The target is a putative NAD(P)H nitroreductase from Gammaproteobacteria.

Target sequence: MDALHALHTRSSANLLCEPGPSKLQIDNIVKAGLRACDHRCLRPWRYLIIQGSARDSFGDLMVDVLQARDGAALDEKTKEKVKGKPQRAPTILVVIAKLTPHPSVPEIEQLLSAGASAQMMMTAAYAQGVGAIWRSGGIMFEEGLRQGLGLSENERLIGFIYLGTPKVSKPAPELDPDDFLSAWPAIPD

Starting nanobody, numbered sequentially along the chain: EVQLQESGGGLVQAGGSLRLSCAASGRTVLIYGMGWFRQAPGKEREFVAEIILSDGSTYYADSVKGRFTISRDNAKNTVYLQMNSLKPEDTAVYYCAARDFFFPEDLYWGQGTQVTVSS

Folding the sequences together gives this model.
């Protein structure tokens, strides 16, 4: 796919099914993420992949996180709904910011680089015909999720990229650059 | 599942006030935020206000800032919309909405309550 075409037409795919991305497609997605803008080449990112039965384990972790948050057991029907969340795509990539104290690269720049890595991965998925959606949600702010996913003290969750075969195609919205771009200093009428 | 029940709608004169309530029940552990949308006749449903249940952060549409206040009852999964300085253009069906804890693009909807502002 043409690079500008991919950048201009990329949209998220909420409805995903089998098959998931191939090993080659995942490799291309990760390679794209490694090309994000990165001050001083710190490479302030790492990724986890969750697929197959690992999605059941992720669902179990999500249940544990909610029970710890609320101090109460969930009923079985609620557990089933929560455990179904990771099953909505065949493959999930976890994007993690790996922060390093640095005299000239503040934490916010490292977080932005990890976010840029996720965006590059989204675009690379789209360019290969792989459906992708970047999810966050309230669960990202739970300490139990960070610990259960094995994040260290210096790591932050950026988000979850759900990947699979897209069931529907959504056109990208047509936005006017003039609504967002202004000259500085302001140009008098 | 997640059930939302609105109340407090009605008829009011321009410049008046109303307070809407929305009670959440069922699987409320699945809710991240709660808020309000509205739909005037012949128009699309539009965002009004939201409160995030974990930290109390609030967000408002520009058209209601300074006139509407969203709040919640800490002891019950209930949110309130205090609507002051009402205008005829605020006339709409007001829908309570709850944002899913895992997938923020997923919304749970109430049945709606009519608010009519007469001149």
């Amino acid at each position: 796919m043409d690079a500008l075409h991919a950048l201009h037409t990329r949209s998220s795919a909420n409805l995903l099914c089998e098959p998931g991305p191939s090993k080659l497609q995942i490799d291309n997605i990760v390679k794209a993420g490694l090309r994000a803008c990165d001050h001083r080449c710190l490479r302030p990112w790492r990724y986890l992949i969750i697929q197959g039965s690992a999605r059941d384990s992720f669902g179990d972790l999500m249940v544990d996180v909610l029970q710890a948050r609320d101090g109460a057991a969930l009923d079985e029907k609620t557990k089933e709904k929560v455990k179904g969340k990771p099953q909505r795509a065949p493959t999930i990539l976890v994007v993690i910011a790996k922060l390093t104290p640095h005299p000239s690269v503040p934490e916010i720049e490292q977080l932005l680089s990890a976010g840029a890595s996720a965006q590059m991965m989204m675009t690379a998925a789209y360019a290969q015909g792989v459906g992708a959606i970047w999810r966050s949600g309230g669960i990202m702010f739970e300490e139990g999720l960070r610990q259960g996913l094995g994040l260290s003290e210096n790591e932050r969750l950026i988000g979850f990229i759900y990947l699979g075969t897209p069931k529907v195609s959504k056109p990208a919205p047509e936005l006017d650059p003039d609504d967002f771009l202004s000259a500085w200093p302001a140009i008098p009428d | 599942e997640v059930q939302l029940q609105e109340s407090g709608g009605g008829l009011v004169q321009a410049g008046g006030s109303l307070r809407l309530s929305c009670a959440a029940s069922g699987r409320t552990v699945l809710i991240y935020g709660m808020g309000w949308f509205r739909q005037a006749p012949g128009k699309e449903r539009e965002f009004v206000a939201e409160i995030i249940l974990s930290d109390g952060s609030t967000y408002y549409a520009d058209s209601v800032k300074g006139r509407f206040t969203i709040s919640r009852d800490n002891a019950k999964n209930t949110v309130y919309l205090q609507m002051n300085s009402l205008k005829p253009e605020d006339t709409a069906v007001y829908y309570c909405a709850a944002r899913d804890f895992f997938f923020p693009e997923d919304l749970y909807w109430g049945q709606g309550t009519q608010v009519t502002v007469s001149s």

None of these binders was made or tested, so every structure and binding effect here is a prediction.

The first trial mutates the nanobody's third binding loop, CDR3, with F102→M. Predicted affinity falls. The phenylalanine sits in a largely hydrophobic pocket formed by the target's M62, L66, V82, K85 and I139. Methionine loses touch with L66 and V82, which suggests that a slim, flexible chain fits this space less well. F102 stays.

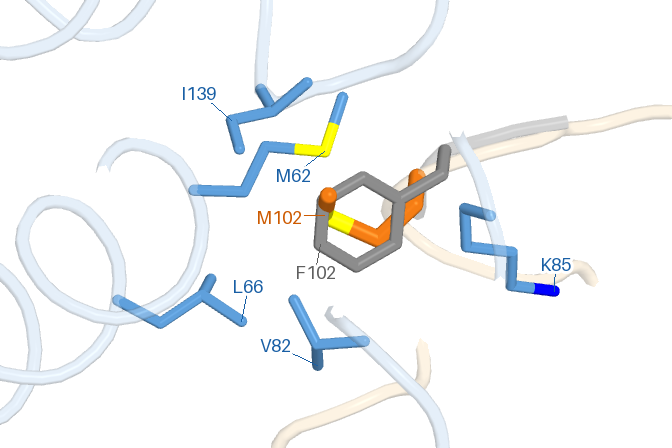
F102→M beside target residues M62, L66, V82, K85 and I139, with the old side chain gray, the new one orange and the target's residues blue. Throughout, dashed lines are the polar contacts of just the one model drawn; the discussion ignores those that don't recur across predictions.

Trial 2 pairs F101→M with D106→T, both in CDR3, and the result is expected to be a much weaker binder. F101 had rested against the target's L66, R69, G138 and I139, while D106 formed a salt bridge, a pairing of opposite charges, with the target's R88. The variant cannot be placed reliably on the target. Either loss could be responsible, and both mutations are dropped.

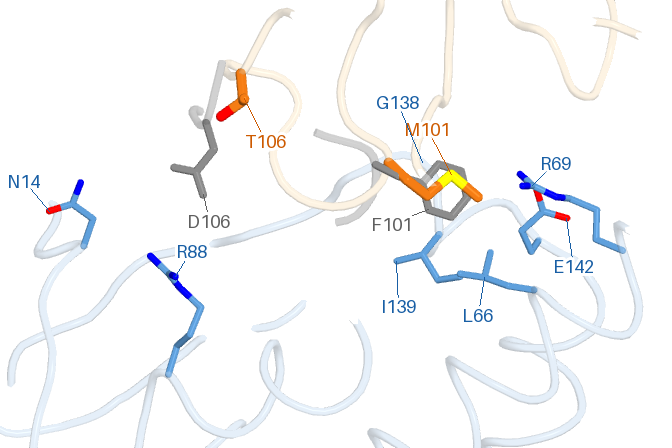
F101→M and D106→T, with target residues including L66, R69, R88 and I139.

With E105→L in trial 3, predicted affinity falls. The glutamate forms a salt bridge with the target's R135, whereas leucine finds no lasting partner. The binder's F101 also slips away from the target's R69. A negative charge appears to be useful here, and E105 is retained.

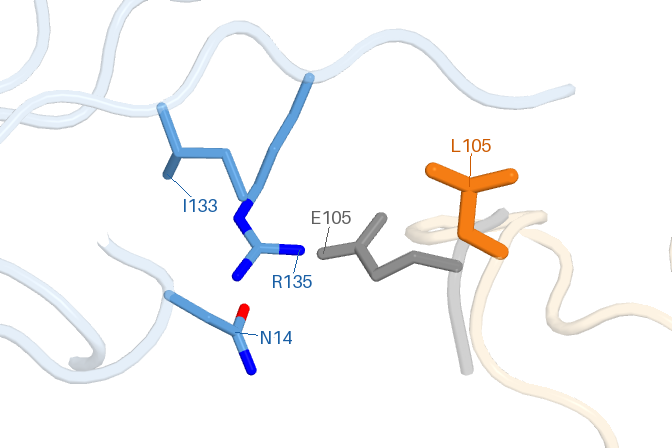
E105→L near the target's N14, I133 and R135.

Trial 4 combines D100→E and F101→L, giving what is expected to be a weaker binder. The longer acid at 100 preserves the salt bridge to the target's K85. Leucine at 101 still meets the target's L66, G138 and I139, and adds a backbone hydrogen bond to I139, but no longer reaches R69. The missing ring may matter, though the two effects cannot be separated. Neither mutation is kept.

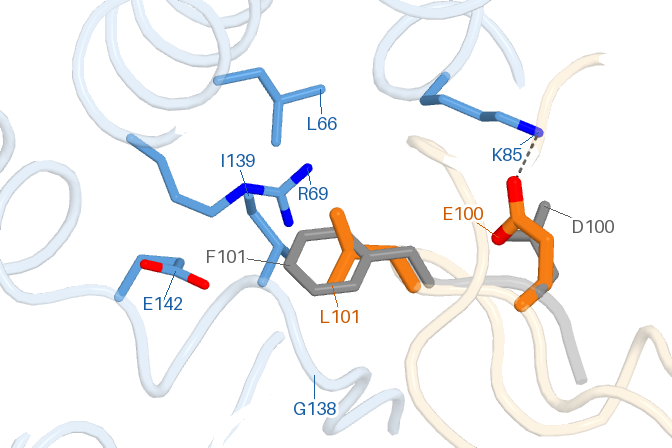
D100→E and F101→L, with target residues including L66, R69, K85 and I139.

In trial 5, F103→Y and P104→Y go in together, and predicted affinity rises. Y103 gives up the phenylalanine's contact with the target's R88, but adds M62, S136 and F160 and hydrogen-bonds to Y162. Proline at 104 simply lay against the target's S136 and G137. Tyrosine extends to G138, hydrogen-bonds to its backbone, and makes a backbone-to-backbone bond with S136, plausibly because it has the amide hydrogen that proline lacks. The pair shares the credit, and this becomes the best design so far.

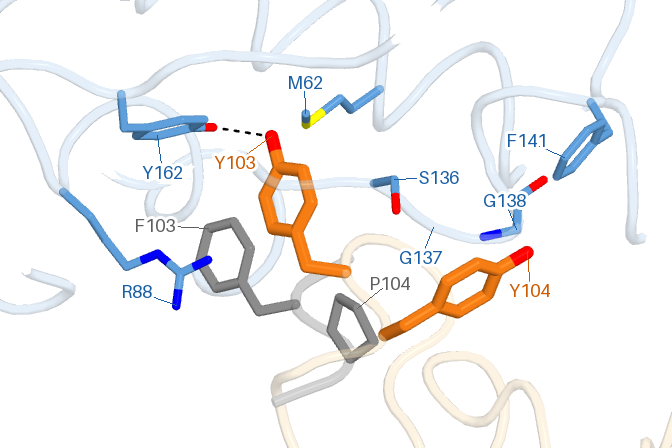
F103→Y and P104→Y, with target residues including M62, S136, G137, G138 and Y162.

Trial 6 makes Y32→A in CDR1 and Y103→L in CDR3. Predicted affinity falls sharply. Y32 had touched the target's G138, and Y103 had nestled among residues including R135, F160 and Y162. With both rings gone, no convincing complex emerges. Lost aromatic surface is a plausible cause, though it cannot be pinned on one site, and both tyrosines stay.

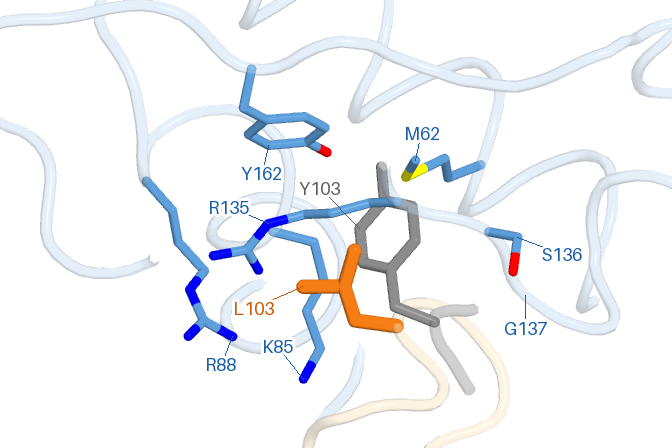
Y103→L, with target residues including M62, K85, R135 and Y162.

F101→L, Y103→F and Y104→W make up trial 7, which is expected to be a far weaker binder. Position 101 loses its side-chain contacts with the target's G138, I139 and E142. F103 cannot hydrogen-bond to the target's Y162, and W104 reaches F141 but forfeits the hydrogen bond to G138. These losses may add up across the loop. All three mutations are discarded.

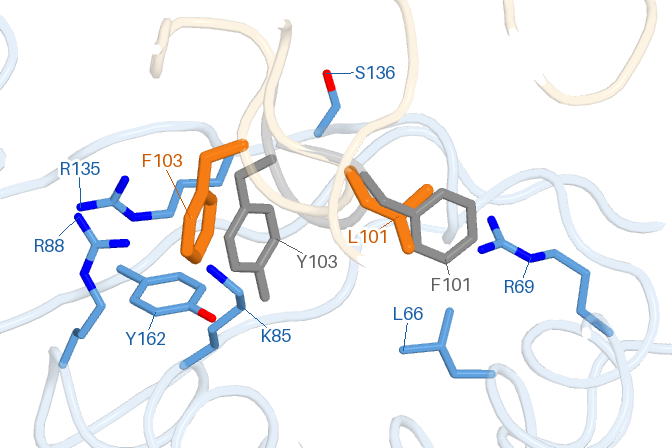
F101→L and Y103→F, with target residues including L66, R69, R135 and Y162.

Trial 8 introduces F102→L and Y104→L, and predicted affinity falls steeply. The original rings occupied the target's M62 pocket and covered its S136–G138 stretch. The variant's position on the target is too uncertain to show what either leucine does, so the result counts only against the combination, which is set aside.

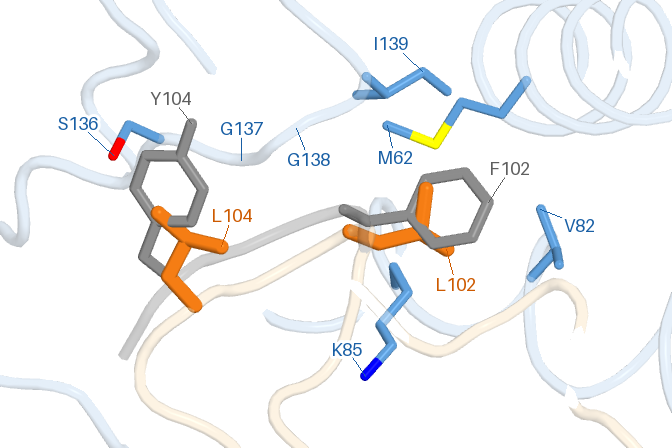
F102→L and Y104→L, with target residues including M62, V82, S136 and G138.

D106→Y, alone in trial 9, is expected to make a much weaker binder. It replaces the aspartate paired with the target's R88 by a bulky neutral ring, and no dependable binding arrangement is found. As the only mutation, it points to a need for the charge, the small size or both. D106 remains.

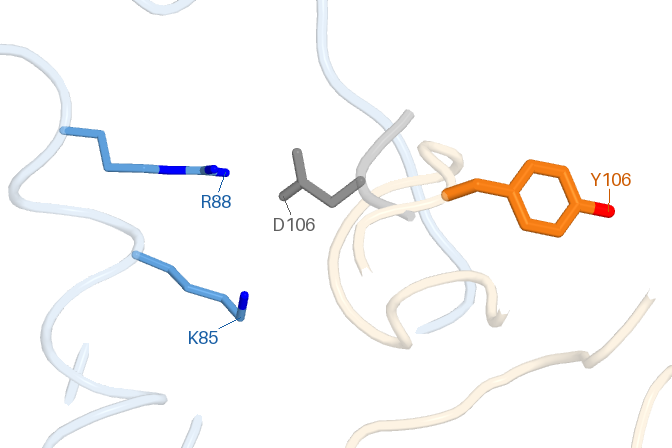
D106→Y near the target's K85 and R88, with the variant laid onto the earlier design's pose.

For trial 10 the mutations are Y104→M and E105→M. Predicted affinity falls. M104 keeps the backbone bond to the target's S136 and touches G137, but lets go of G138. M105 loses the salt bridge to the target's R135, as leucine did in trial 3, so the missing charge may again contribute. The best design so far is unchanged.

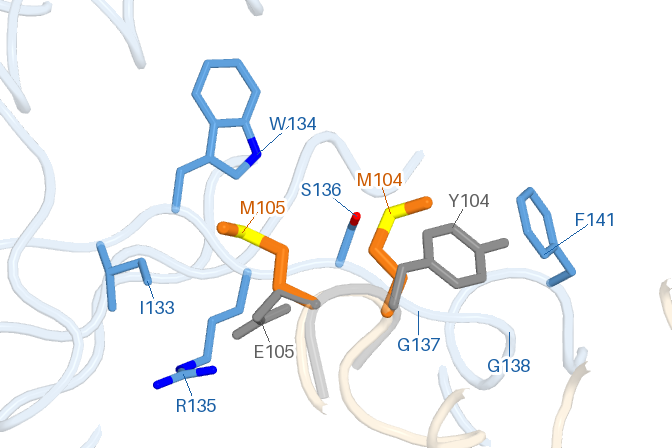
Y104→M and E105→M beside the target's I133–G138 stretch and F141.

Trial 11 brings R27→W in CDR1 together with Y104→T, for a design expected to bind more weakly. Tryptophan removes a positive charge that sat close to the target's K77 and adds contact with K81, while giving up a hydrogen bond to T78. Threonine at 104 loses the target's G138, and the binder's Y103 loses F160. With gains and losses mixed, the cause is unclear, and neither mutation carries forward.

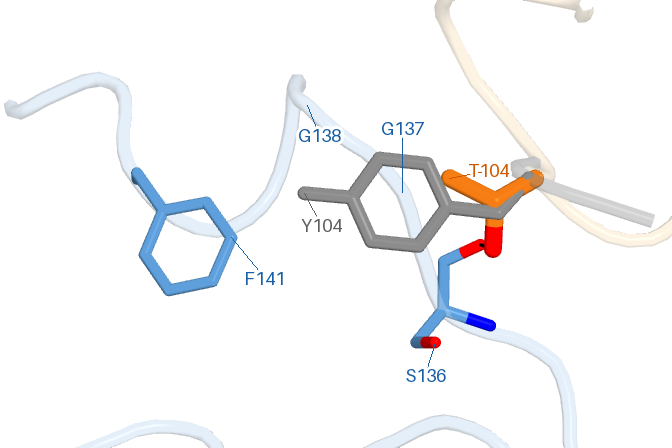
Y104→T with the target's S136, G137, G138 and F141.

Predicted affinity falls a long way with trial 12's F102→E and Y104→F. No trustworthy model of the complex results. Glutamate would put a charge among the target's M62, L66, V82 and I139, which is usually costly, and phenylalanine lacks the hydroxyl that Y104 can offer the target's G138. The buried charge is a reasonable suspect but is not isolated. Both are dropped.

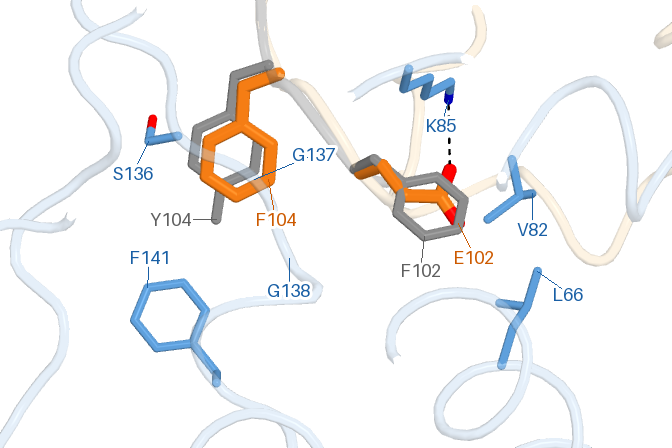
F102→E and Y104→F, with target residues including L66, V82, K85 and G138.

Trial 13 tries Y103→F with Y104→S, and predicted affinity is about unchanged. F103 stays against the target's K85, R135 and Y162 but loses the hydrogen bond, while S104 retains only the backbone bond to S136. The contacts do not explain why so much can go at so little cost, a caution against treating either tyrosine as essential. With no clear gain, the trial 5 design stays in place.

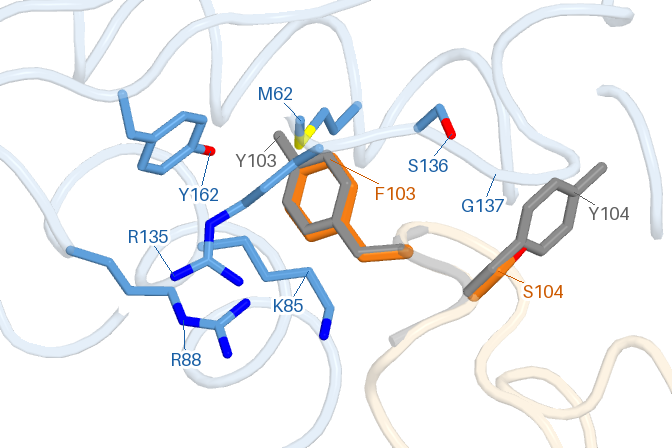
Y103→F and Y104→S, with target residues including K85, R135, S136 and Y162.

Trial 14 is F102→L by itself. It is expected to be a stronger binder. Leucine touches the target's M62, V82 and I139, with L66 and K85 dropping out, and the binder's L30 gains contact with the target's K81. Unlike methionine, leucine holds on to V82, so a compact, branched shape may suit the pocket, although the contacts alone do not account for its edge over phenylalanine. Evidently this mutation was not enough on its own to cause the fall in trial 8. L102 joins the best design so far.

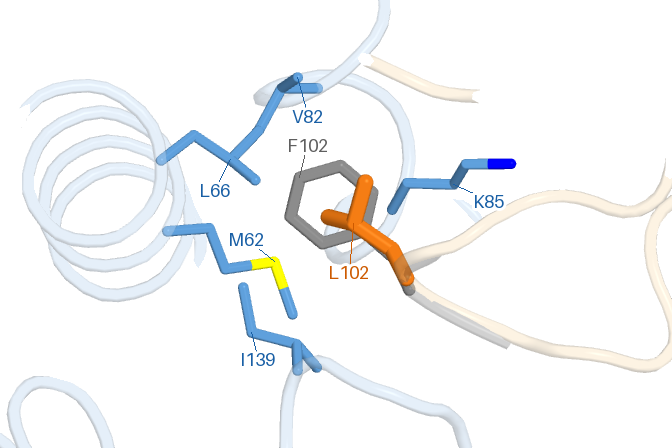
F102→L among the target's M62, L66, V82, K85 and I139.

Trial 15 combines R27→L, E105→D and Y108→W, and predicted affinity rises. L27 trades arginine's hydrogen bond to the target's T78 for contact with K81 and removes the like charge beside K77. The shorter D105 keeps the salt bridge to the target's R135, and W108 lies against K81 as the tyrosine did. Elsewhere, the binder's E1 pairs with the target's K81, L30 reaches V82, and L102 reaches K85. Relief of charge repulsion may help, but trial 11 also removed that arginine without a net gain, and no mutation here is isolated. All three carry forward.

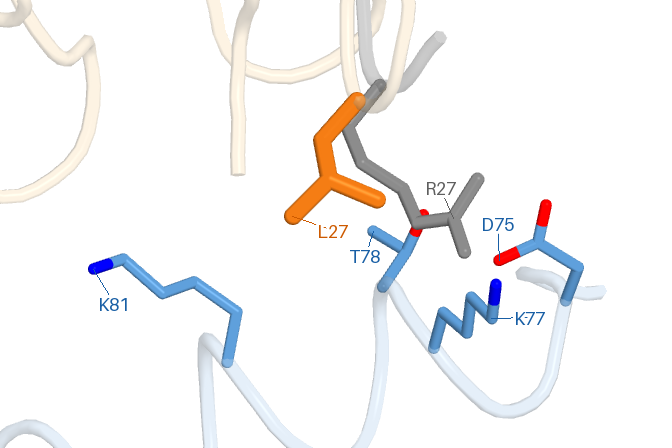
R27→L beside the target's D75, K77, T78 and K81.

V29→H in CDR1, L102→W and D106→Y form trial 16, and the expected result is a much weaker binder. H29 swaps a backbone hydrogen bond to the target's R69 for a bond to D70. W102 occupies the pocket but loses the target's K85. Y106 abandons the aspartate's salt bridges, which by now reach the target's K85, R88 and R135. Given trial 9, that mutation could explain much of the fall. None of the three is kept.

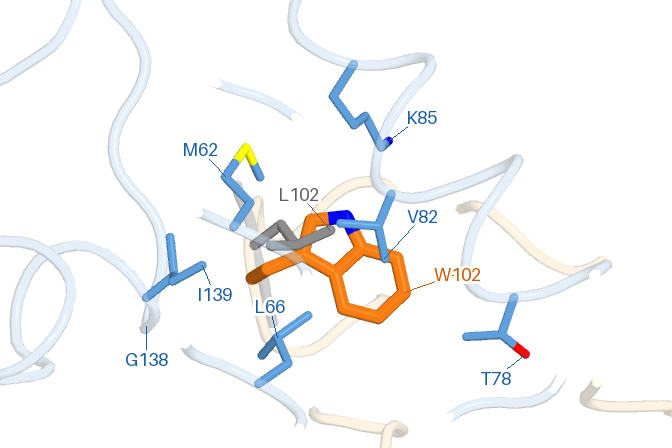
L102→W, with target residues including M62, L66, V82 and I139.

The best design overall is the one from trial 15, carrying R27→L, F102→L, F103→Y, P104→Y, E105→D and Y108→W. It is predicted to bind far more strongly than the starting nanobody, and its modelled interface is confident.

Final sequence: EVQLQESGGGLVQAGGSLRLSCAASGLTVLIYGMGWFRQAPGKEREFVAEIILSDGSTYYADSVKGRFTISRDNAKNTVYLQMNSLKPEDTAVYYCAARDFLYYDDLWWGQGTQVTVSS

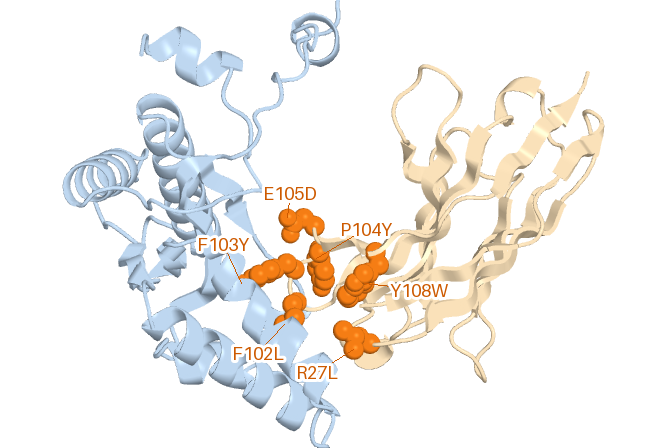
The final complex, with the target pale blue, the binder pale orange and side chains that differ from the start shown as orange spheres.

For this target, the predictions favor a CDR3 with a hydrophobic center flanked by acids. Binder position 102 does best with leucine in the pocket around the target's M62, V82 and I139. Phenylalanine at 101 and an aromatic ring at 103 carry the neighboring surface, though their replacements were tried only in combinations. Tyrosines at 103 and 104 are the preferred pair, with a backbone bond from 104 to the target's S136, but phenylalanine with serine does about as well.

Around that center, the predictions favor aspartate at binder positions 100 and 106 and an acid at 105, facing the target's K85, R88 and R135. Leucine at 27 and tryptophan at 108 suit the surface near the target's K81, at least alongside D105. The clearest things to avoid are replacing the acids at 105 or 106 with neutral, bulky side chains and putting methionine at 102; a charge in that pocket also looks risky.